# Changing a minibinder against Immunity MXAN-0049 protein domain-containing protein

The target is Immunity MXAN-0049 protein domain-containing protein from Stratiformator vulcanicus.

Target sequence: MMHYFKMLPGDDQWVLSISRAFDDGTPVDRWAFIRCKKYEGAIPIPFDVASCGPATDYNPTAFGAQIVSAKFAAIVRDVAKDSVQFVPASVHGSDNDWFVMNELESRNCVDLTHSWVQRYEEGDGDRAGTIRGIAKLVIDPPRADNLHMLRLREYKMVTIISETLQSRLESKEVTGIEYWQLATQ

Starting binder: MKKYEELTLEELKKLSPREQAEVLFEIILIHLPPALRKKVKLDEKGEIHFPEGVDKEVYLGEPPEAQ

Modelled complex:
Amino acid sequence: MMHYFKMLPGDDQWVLSISRAFDDGTPVDRWAFIRCKKYEGAIPIPFDVASCGPATDYNPTAFGAQIVSAKFAAIVRDVAKDSVQFVPASVHGSDNDWFVMNELESRNCVDLTHSWVQRYEEGDGDRAGTIRGIAKLVIDPPRADNLHMLRLREYKMVTIISETLQSRLESKEVTGIEYWQLATQ
Amino acid sequence: MKKYEELTLEELKKLSPREQAEVLFEIILIHLPPALRKKVKLDEKGEIHFPEGVDKEVYLGEPPEAQ
């Protein structure tokens, strides 16, 4: 049985924020990188520093995009291959090669029987009935289809990675990320 | 190290509405970069407030799209 880990932001790192528009005024689609669909739009994706601090290999942002170093991208690309896309990003004040990490796969792998799931109520408009949060996240590993990186289809705020990918990232001492091993049945 | 991580599923199901709101708040906080956590507040009614400049829709989830 393959074990999976939730990725969480580390500590003591800068916080980035997507720019509202490209230089030509075209709006940036903030949702493009959580839909698990290949991005084919304009590049680079523009970001600003919202809160100062050290840059790290993995940098979550104020709006849910994930900005990663070339080192992080290379490790993930080697393991996860076609499950992930790296889209060039520009960060104001930084000459480094940054990328948006865009997960391309999602699965219904939450064990809804053993997870504590809170859903939006009927009074919550367009979100009614969708998952608001998962306090006890239990997954069903066979439903993750042996993928090394994927979002939870019903709760796409969460990306999970295989123990294979987690071990490679940890062995290479990537910075800016914490790993939370997920429970199974 | 969050308090709710130590609870069983049965104990979580017995939480009061206020306690459930507090758990949801903690879930939101752990997914935020630490620098942003101080700016997000839980009010007395159990509603989570995001300051201007933080895109709450990202943390609340993309609304269901028209098919």
């Amino acid at each position: 049985m393959m074990h999976y880990f939730k990725m969480l932001p580390g500590d003591d790192q800068w916080v980035l924020s997507i720019s509202r528009a490209f230089d030509d005024g075209t709006p940036v689609d903030r949702w493009a990188f959580i839909r698990c669909k290949k991005y084919e739009g304009a590049i680079p994706i523009p970001f600003d520093v919202a809160s100062c601090g050290p840059a790290t290999d993995y940098n979550p942002t104020a709006f849910g995009a994930q900005i990663v170093s070339a080192k992080f991208a290379a490790i993930v690309r080697d393991v996860a291959k076609d499950s992930v896309q790296f889209v060039p990003a520009s960060v104001h004040g930084s000459d480094n090669d940054w990328f948006v990490m865009n997960e391309l796969e999602s699965r219904n792998c939450v064990d809804l029987t053993h997870s504590w799931v809170q859903r939006y109520e009927e009074g919550d408009g367009d979100r009614a009935g969708t998952i608001r949060g998962i306090a006890k996240l239990v997954i069903d590993p066979p439903r993750a289809d042996n993928l090394h990186m994927l979002r939870l289809r019903e709760y796409k705020m969460v990306t999970i990675i295989s123990e294979t990918l987690q071990s490679r990232l940890e062995s290479k001492e990537v910075t800016g990320i914490e790993y939370w091993q997920l429970a199974t049945q | 190290m969050k308090k709710y991580e130590e609870l069983t599923l049965e104990e979580l199901k017995k939480l009061s509405p206020r306690e459930q709101a507090e758990v949801l708040f903690e879930i939101i906080l752990i997914h935020l970069p630490p620098a942003l956590r101080k700016k997000v507040k839980l009010d007395e009614k159990g509603e989570i407030h995001f300051p201007e400049g933080v895109d709450k829709e990202v943390y609340l989830g993309e609304p269901p799209e028209a098919q």

Every structure and binding effect described here is computed rather than measured.

## Trial 1: K13L and P34I

What happens when binder positions 13 and 34 take branched, hydrophobic side chains?

Result: The pair scores far below the starting design, the first reference. Binder P34 originally rests against target G10 and D11, while binder K13 only grazes target W116. The variant cannot be placed reliably, so its contacts offer no explanation.

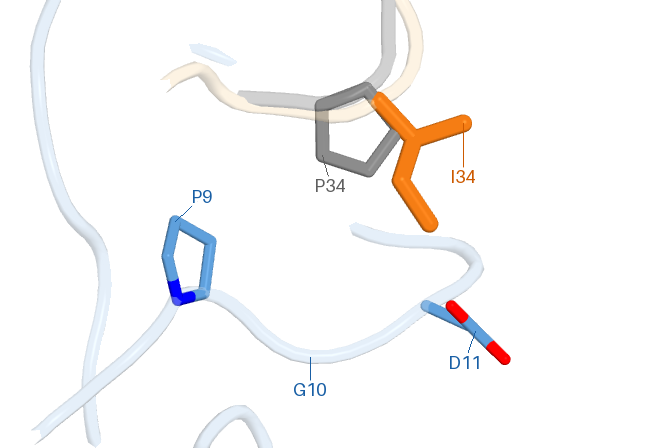
P34I beside target P9, G10 and D11, with the old side chain gray, the new one orange and target residues blue. Each close-up shows one of several predicted models, with close polar atoms joined by dashes; the description keeps to bonds found in a majority of the models.

## Trial 2: P34M and Y59H

How do methionine at 34 and histidine at 59 fare?

Result: They are predicted to impair binding. Binder M34 keeps target D11 but loses G10. In helix 4, binder Y59 hydrogen-bonds to the target backbone at T61 and A62; the shorter histidine keeps only the A62 bond, though it adds contact with target M157.

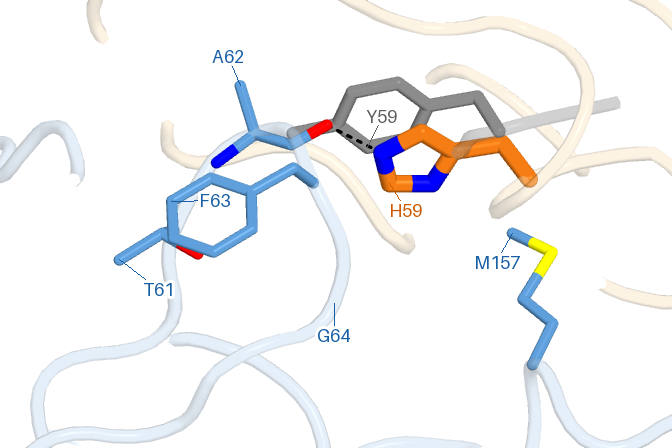
Y59H near target T61, A62 and M157.

## Trial 3: L12Y, E57Y and G61L

What follows from enlarging three binder residues?

Result: The variant is a poorer predicted binder. It sits differently on the target: position 57 leaves target W31, and the backbone hydrogen bond from 61 switches from target R127 to Y155. The rearrangement obscures each change's role.

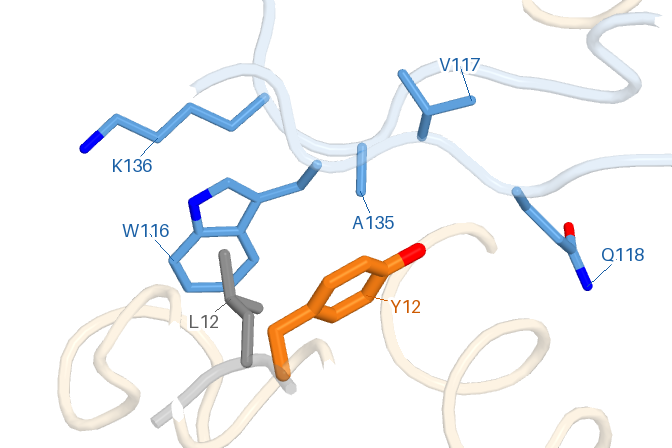
L12Y near target W116, A135 and K136.

## Trial 4: E5Y, D55R and E65Q

How does the binder respond to losing three acidic loop residues?

Result: This is predicted to be highly damaging, and no dependable bound structure emerges. In the reference, binder D55 forms a salt bridge with target R30, so arginine may replace attraction with repulsion.

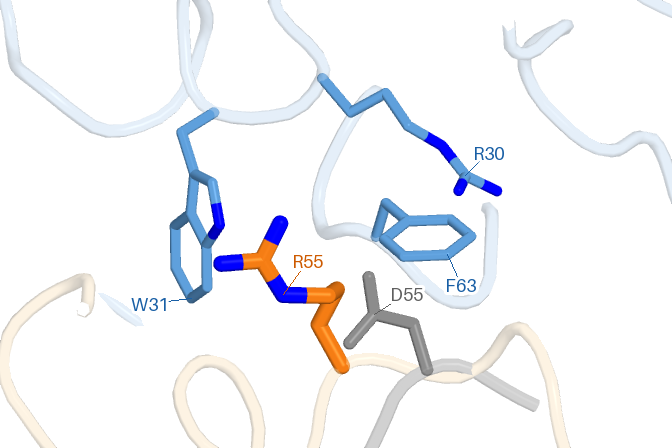
D55R beside target R30, W31 and F63.

## Trial 5: L12Y and P34K

What if tyrosine at 12 is paired with lysine at 34?

Result: The pair is predicted to improve binding and enters the reference. Binder K34, in helix 3, makes a salt bridge with target D11, which proline cannot do. In helix 1, binder Y12 still lies against target W116 and hydrogen-bonds to the backbone of target V117. Either change could contribute.

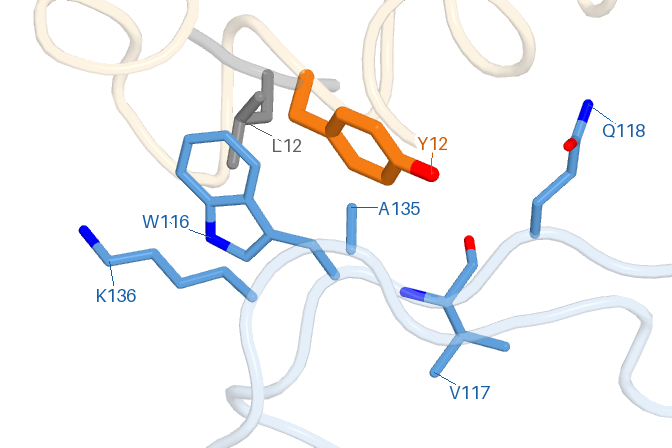
L12Y beside target W116 and V117.

## Trial 6: L24Y and E65A

What comes of tyrosine in helix 2 and alanine in the tail?

Result: They are expected to hurt considerably. Binder L24 lies against target G133 and I134; tyrosine reaches target Q118 and R132 but leaves I134, while binder Y12 loses target V117. Position 65 has little contact either way, suggesting that the ring disturbs the fit.

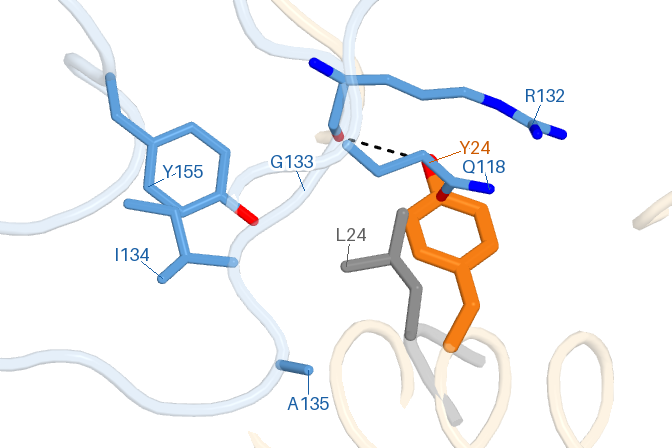
L24Y among target Q118, R132, G133 and I134.

## Trial 7: Y59V and E62Q

What is the effect of shrinking 59 and neutralizing 62?

Result: The design scores far below the reference. Binder V59 keeps target A62 but loses the tyrosine's contact with target M157 and its backbone bond to target Y155. These losses may outweigh what binder Q62 gains at target Y120, R127 and I131.

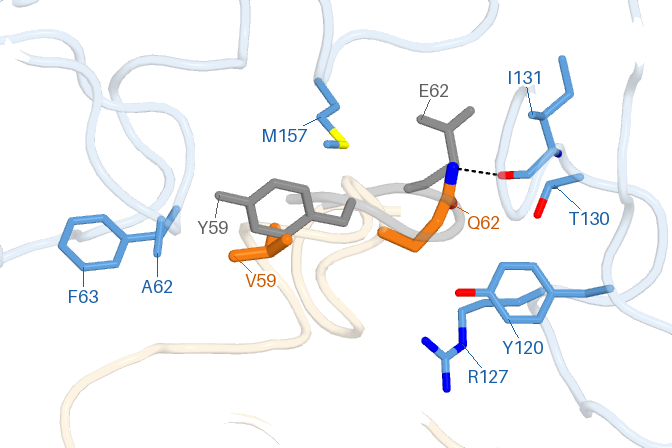
Y59V and E62Q with target A62, Y120, R127, I131 and M157.

## Trial 8: I30E and E57Y

What happens if 30 gains a negative charge and 57 loses one?

Result: The combination is predicted to be advantageous and becomes the reference. Binder I30 touches target L8 and W180; glutamate keeps W180 and forms a salt bridge with target K6, a plausible source of the gain. Binder Y57 contacts target W31, as its predecessor does.

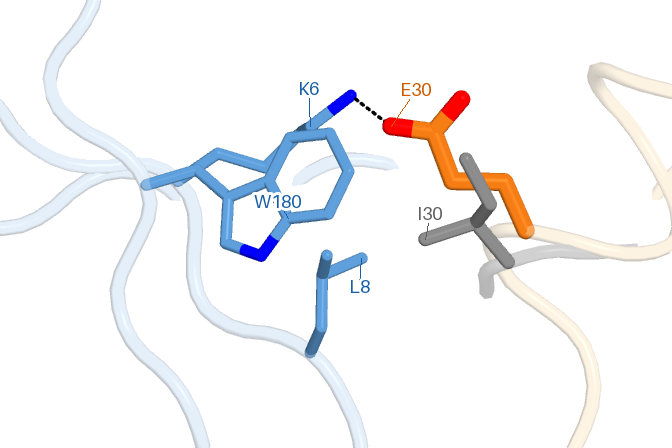
I30E near target K6, L8 and W180.

## Trial 9: R18Q, K38D and D55E

How does a longer acid at 55 fare alongside two changes outside the interface?

Result: Predicted binding is greatly impaired. Binder D55 pairs with target R30, hydrogen-bonds to target W31 and shares a backbone hydrogen bond with target A62. With glutamate, the binder shifts and all three bonds disappear.

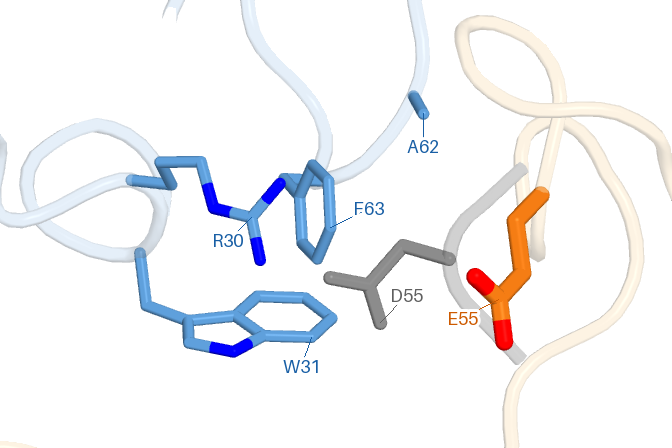
D55E with target R30, W31, A62 and F63.

## Trial 10: I27L, E30D and D55Y

What about leucine at 27, a shorter acid at 30 and a ring at 55?

Result: This is a much poorer predicted binder. In a shifted pose, binder D30 loses target K6 and W180, perhaps for lack of reach. Binder Y55 touches target T61 in place of the aspartate's polar network.

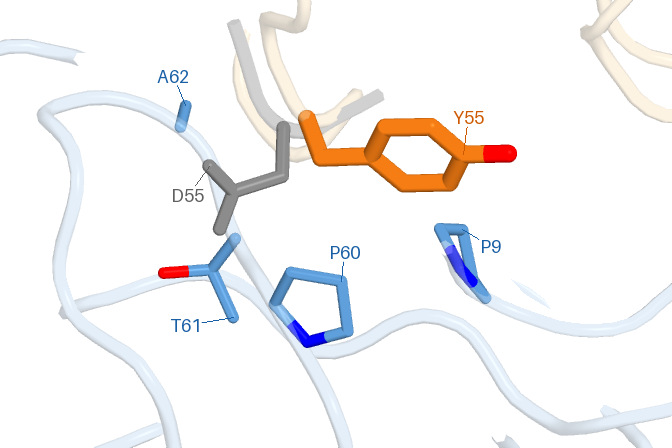
D55Y near target T61 and A62, with the old binder laid onto the new pose.

## Trial 11: D55E and P63D

What does glutamate at 55 do alongside aspartate at 63?

Result: The pair is expected to hurt greatly. Binder E55 keeps the salt bridge to target R30 but loses the hydrogen bond to target W31, while binder D63 pairs with target K156. Charge alone seems insufficient at 55, although these contacts do not fully explain the drop.

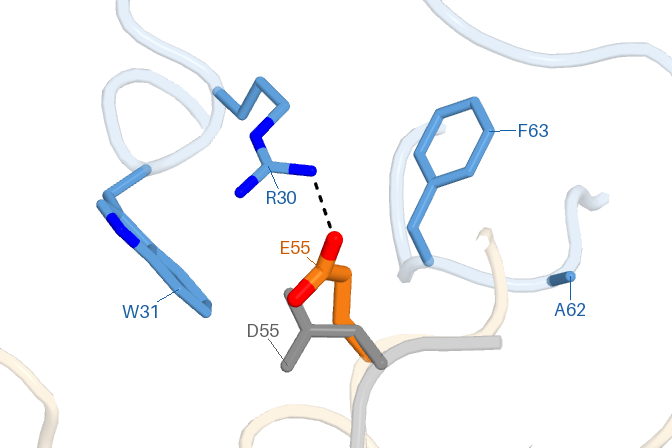
D55E beside target R30 and W31.

## Trial 12: L24R and Y59K

How does the interface respond to two added positive charges?

Result: They are predicted to be severely damaging, leaving no reliable pose. Binder L24 lies against target R132, and binder Y59 against target A62 and M157. Repulsion at the first site and lost hydrophobic packing at the second are both plausible.

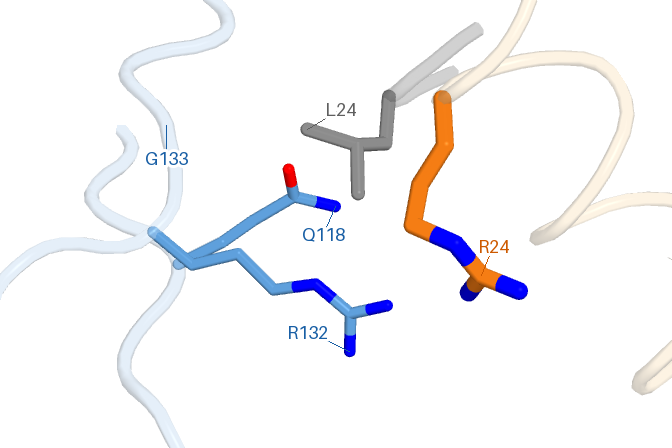
L24R near target Q118, R132 and G133.

## Trial 13: I27L and A35W

What if leucine at 27 accompanies tryptophan in helix 3?

Result: The variant scores far below the reference and adopts another pose. Binder L27 keeps target A135 but loses I134. Binder W35 presses against target V15, which alanine only brushes, so its bulk may reposition the binder.

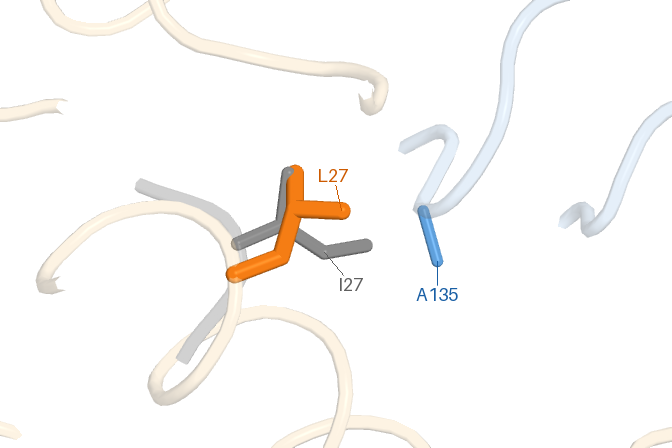
I27L near target A135, with the old binder laid onto the new pose.

## Trial 14: Y12Q, L24V and V58A

What follows from making three side chains smaller?

Result: This is predicted to impair binding sharply, and the binder's placement becomes uncertain. In the reference, position 12 covers target W116 and A135, 24 meets target R132, and 58 meets target F63. Trimming all three probably removes too much packing surface.

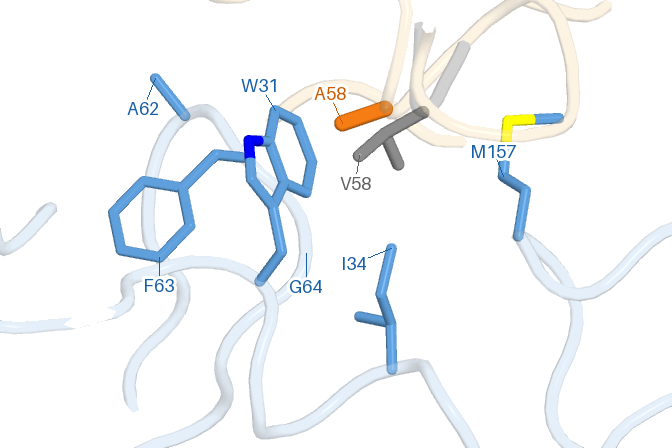
V58A near target W31, A62 and F63.

## Trial 15: E5R, Y12L and I27L

How do arginine at 5 and leucines at 12 and 27 compare with the reference?

Result: They score about the same and are not carried forward. The backbones of binder R5 and L12 hydrogen-bond to target K136 and W116, respectively. Binder L27 stays on the same target strand, touching G133 and I134 instead of I134 and A135.

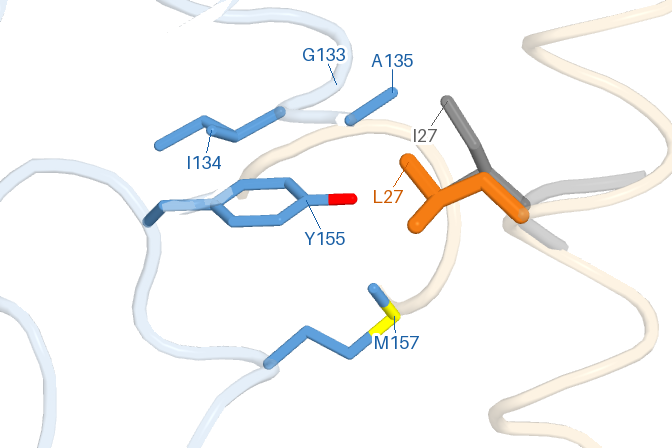
I27L beside target G133, I134 and A135.

## Trial 16: Q20Y, G61N and E65A

What do tyrosine at 20, asparagine at 61 and alanine at 65 bring?

Result: They are expected to help, and all enter the reference. Binder Y20 keeps a backbone hydrogen bond to target Q118 and adds packing against it. Where glycine makes only glancing contact, binder N61 hydrogen-bonds to the target backbone at I131 and E154 and rests on target Y155. Both may contribute; binder A65 makes no lasting contact.

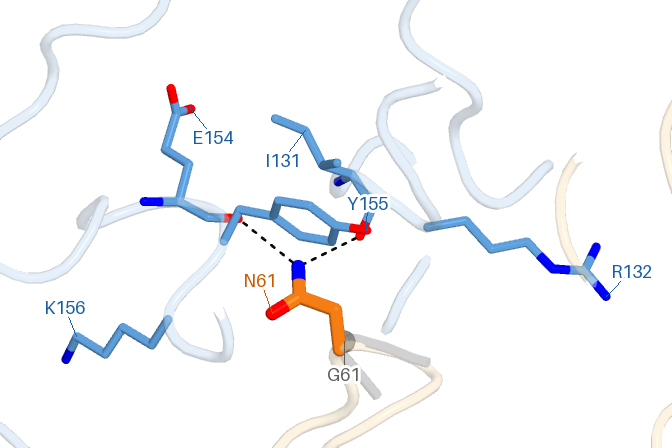
G61N with target I131, E154 and Y155.

## Trial 17: H31L, D55L and N61L

What happens when leucine replaces three polar residues?

Result: The design is a far poorer predicted binder. Leucine's side chain cannot form polar bonds: 31 loses its hydrogen bond to target K6, 55 retains only packing against target F63, and 61 loses both bonds to the target backbone.

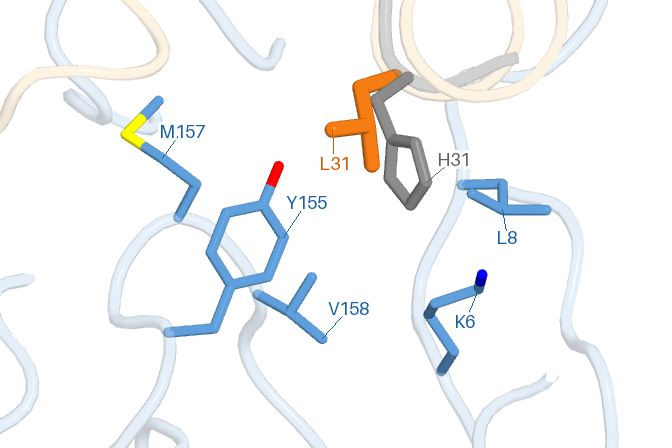
H31L near target K6, L8 and M157.

## Trial 18: I27L and L36F

What is the effect of two swaps between hydrophobic residues?

Result: They are predicted to be tolerated, with about the same outcome, so the reference stands. Binder L27 adds target G133 to I134 and A135, and binder F36 adds target A62 to V15. The extra contacts bring no evident benefit.

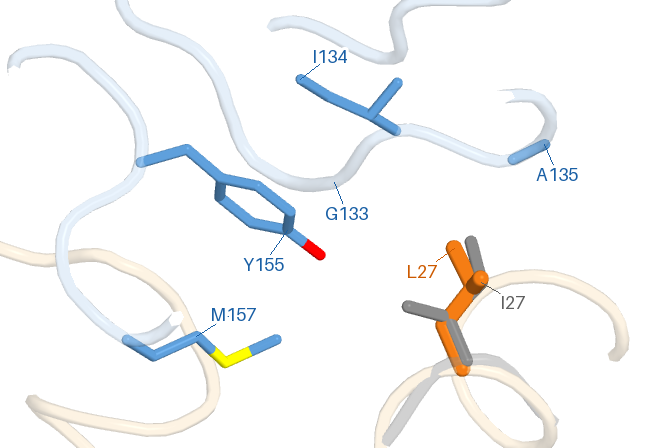
I27L against target G133, I134 and A135.

## The final design and what this target wants

The best design comes from trial 16 and scores far above the start. It carries L12Y, Q20Y, I30E, P34K, E57Y, G61N and E65A.

Final binder: MKKYEELTLEEYKKLSPREYAEVLFEIILEHLPKALRKKVKLDEKGEIHFPEGVDKYVYLNEPPAAQ

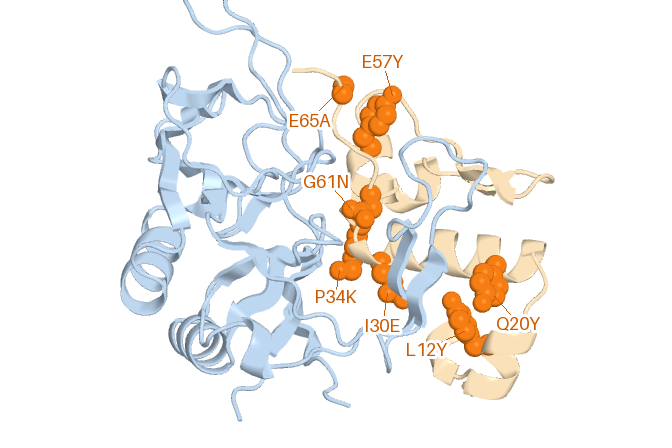
The final complex, with the target pale blue, the binder pale orange and side chains that differ from the start as orange spheres.

Every trial combines changes, so preferences at single positions are inferences. Along the target surface formed by W116, Q118 and R132 to A135, the predictions favor hydrophobic or aromatic binder residues: tyrosine or leucine at 12, tyrosine at 20, leucine at 24 and isoleucine at 27, where leucine is sometimes tolerated. They also favor keeping binder V58 and Y59 against target F63 and A62.

Elsewhere, the predictions favor well-matched polar groups. These are aspartate at 55 for target R30 and W31, histidine at 31 for target K6, lysine at 34 for target D11 and E178, and asparagine at 61 for the target backbone. Glutamate appears to suit 30, beside target W180, although its salt bridge to target K6 is absent from the final model.

The predictions argue most consistently against replacing binder D55, even with glutamate, or binder L24 or Y59. Every tested design that changes any of these scores below its reference.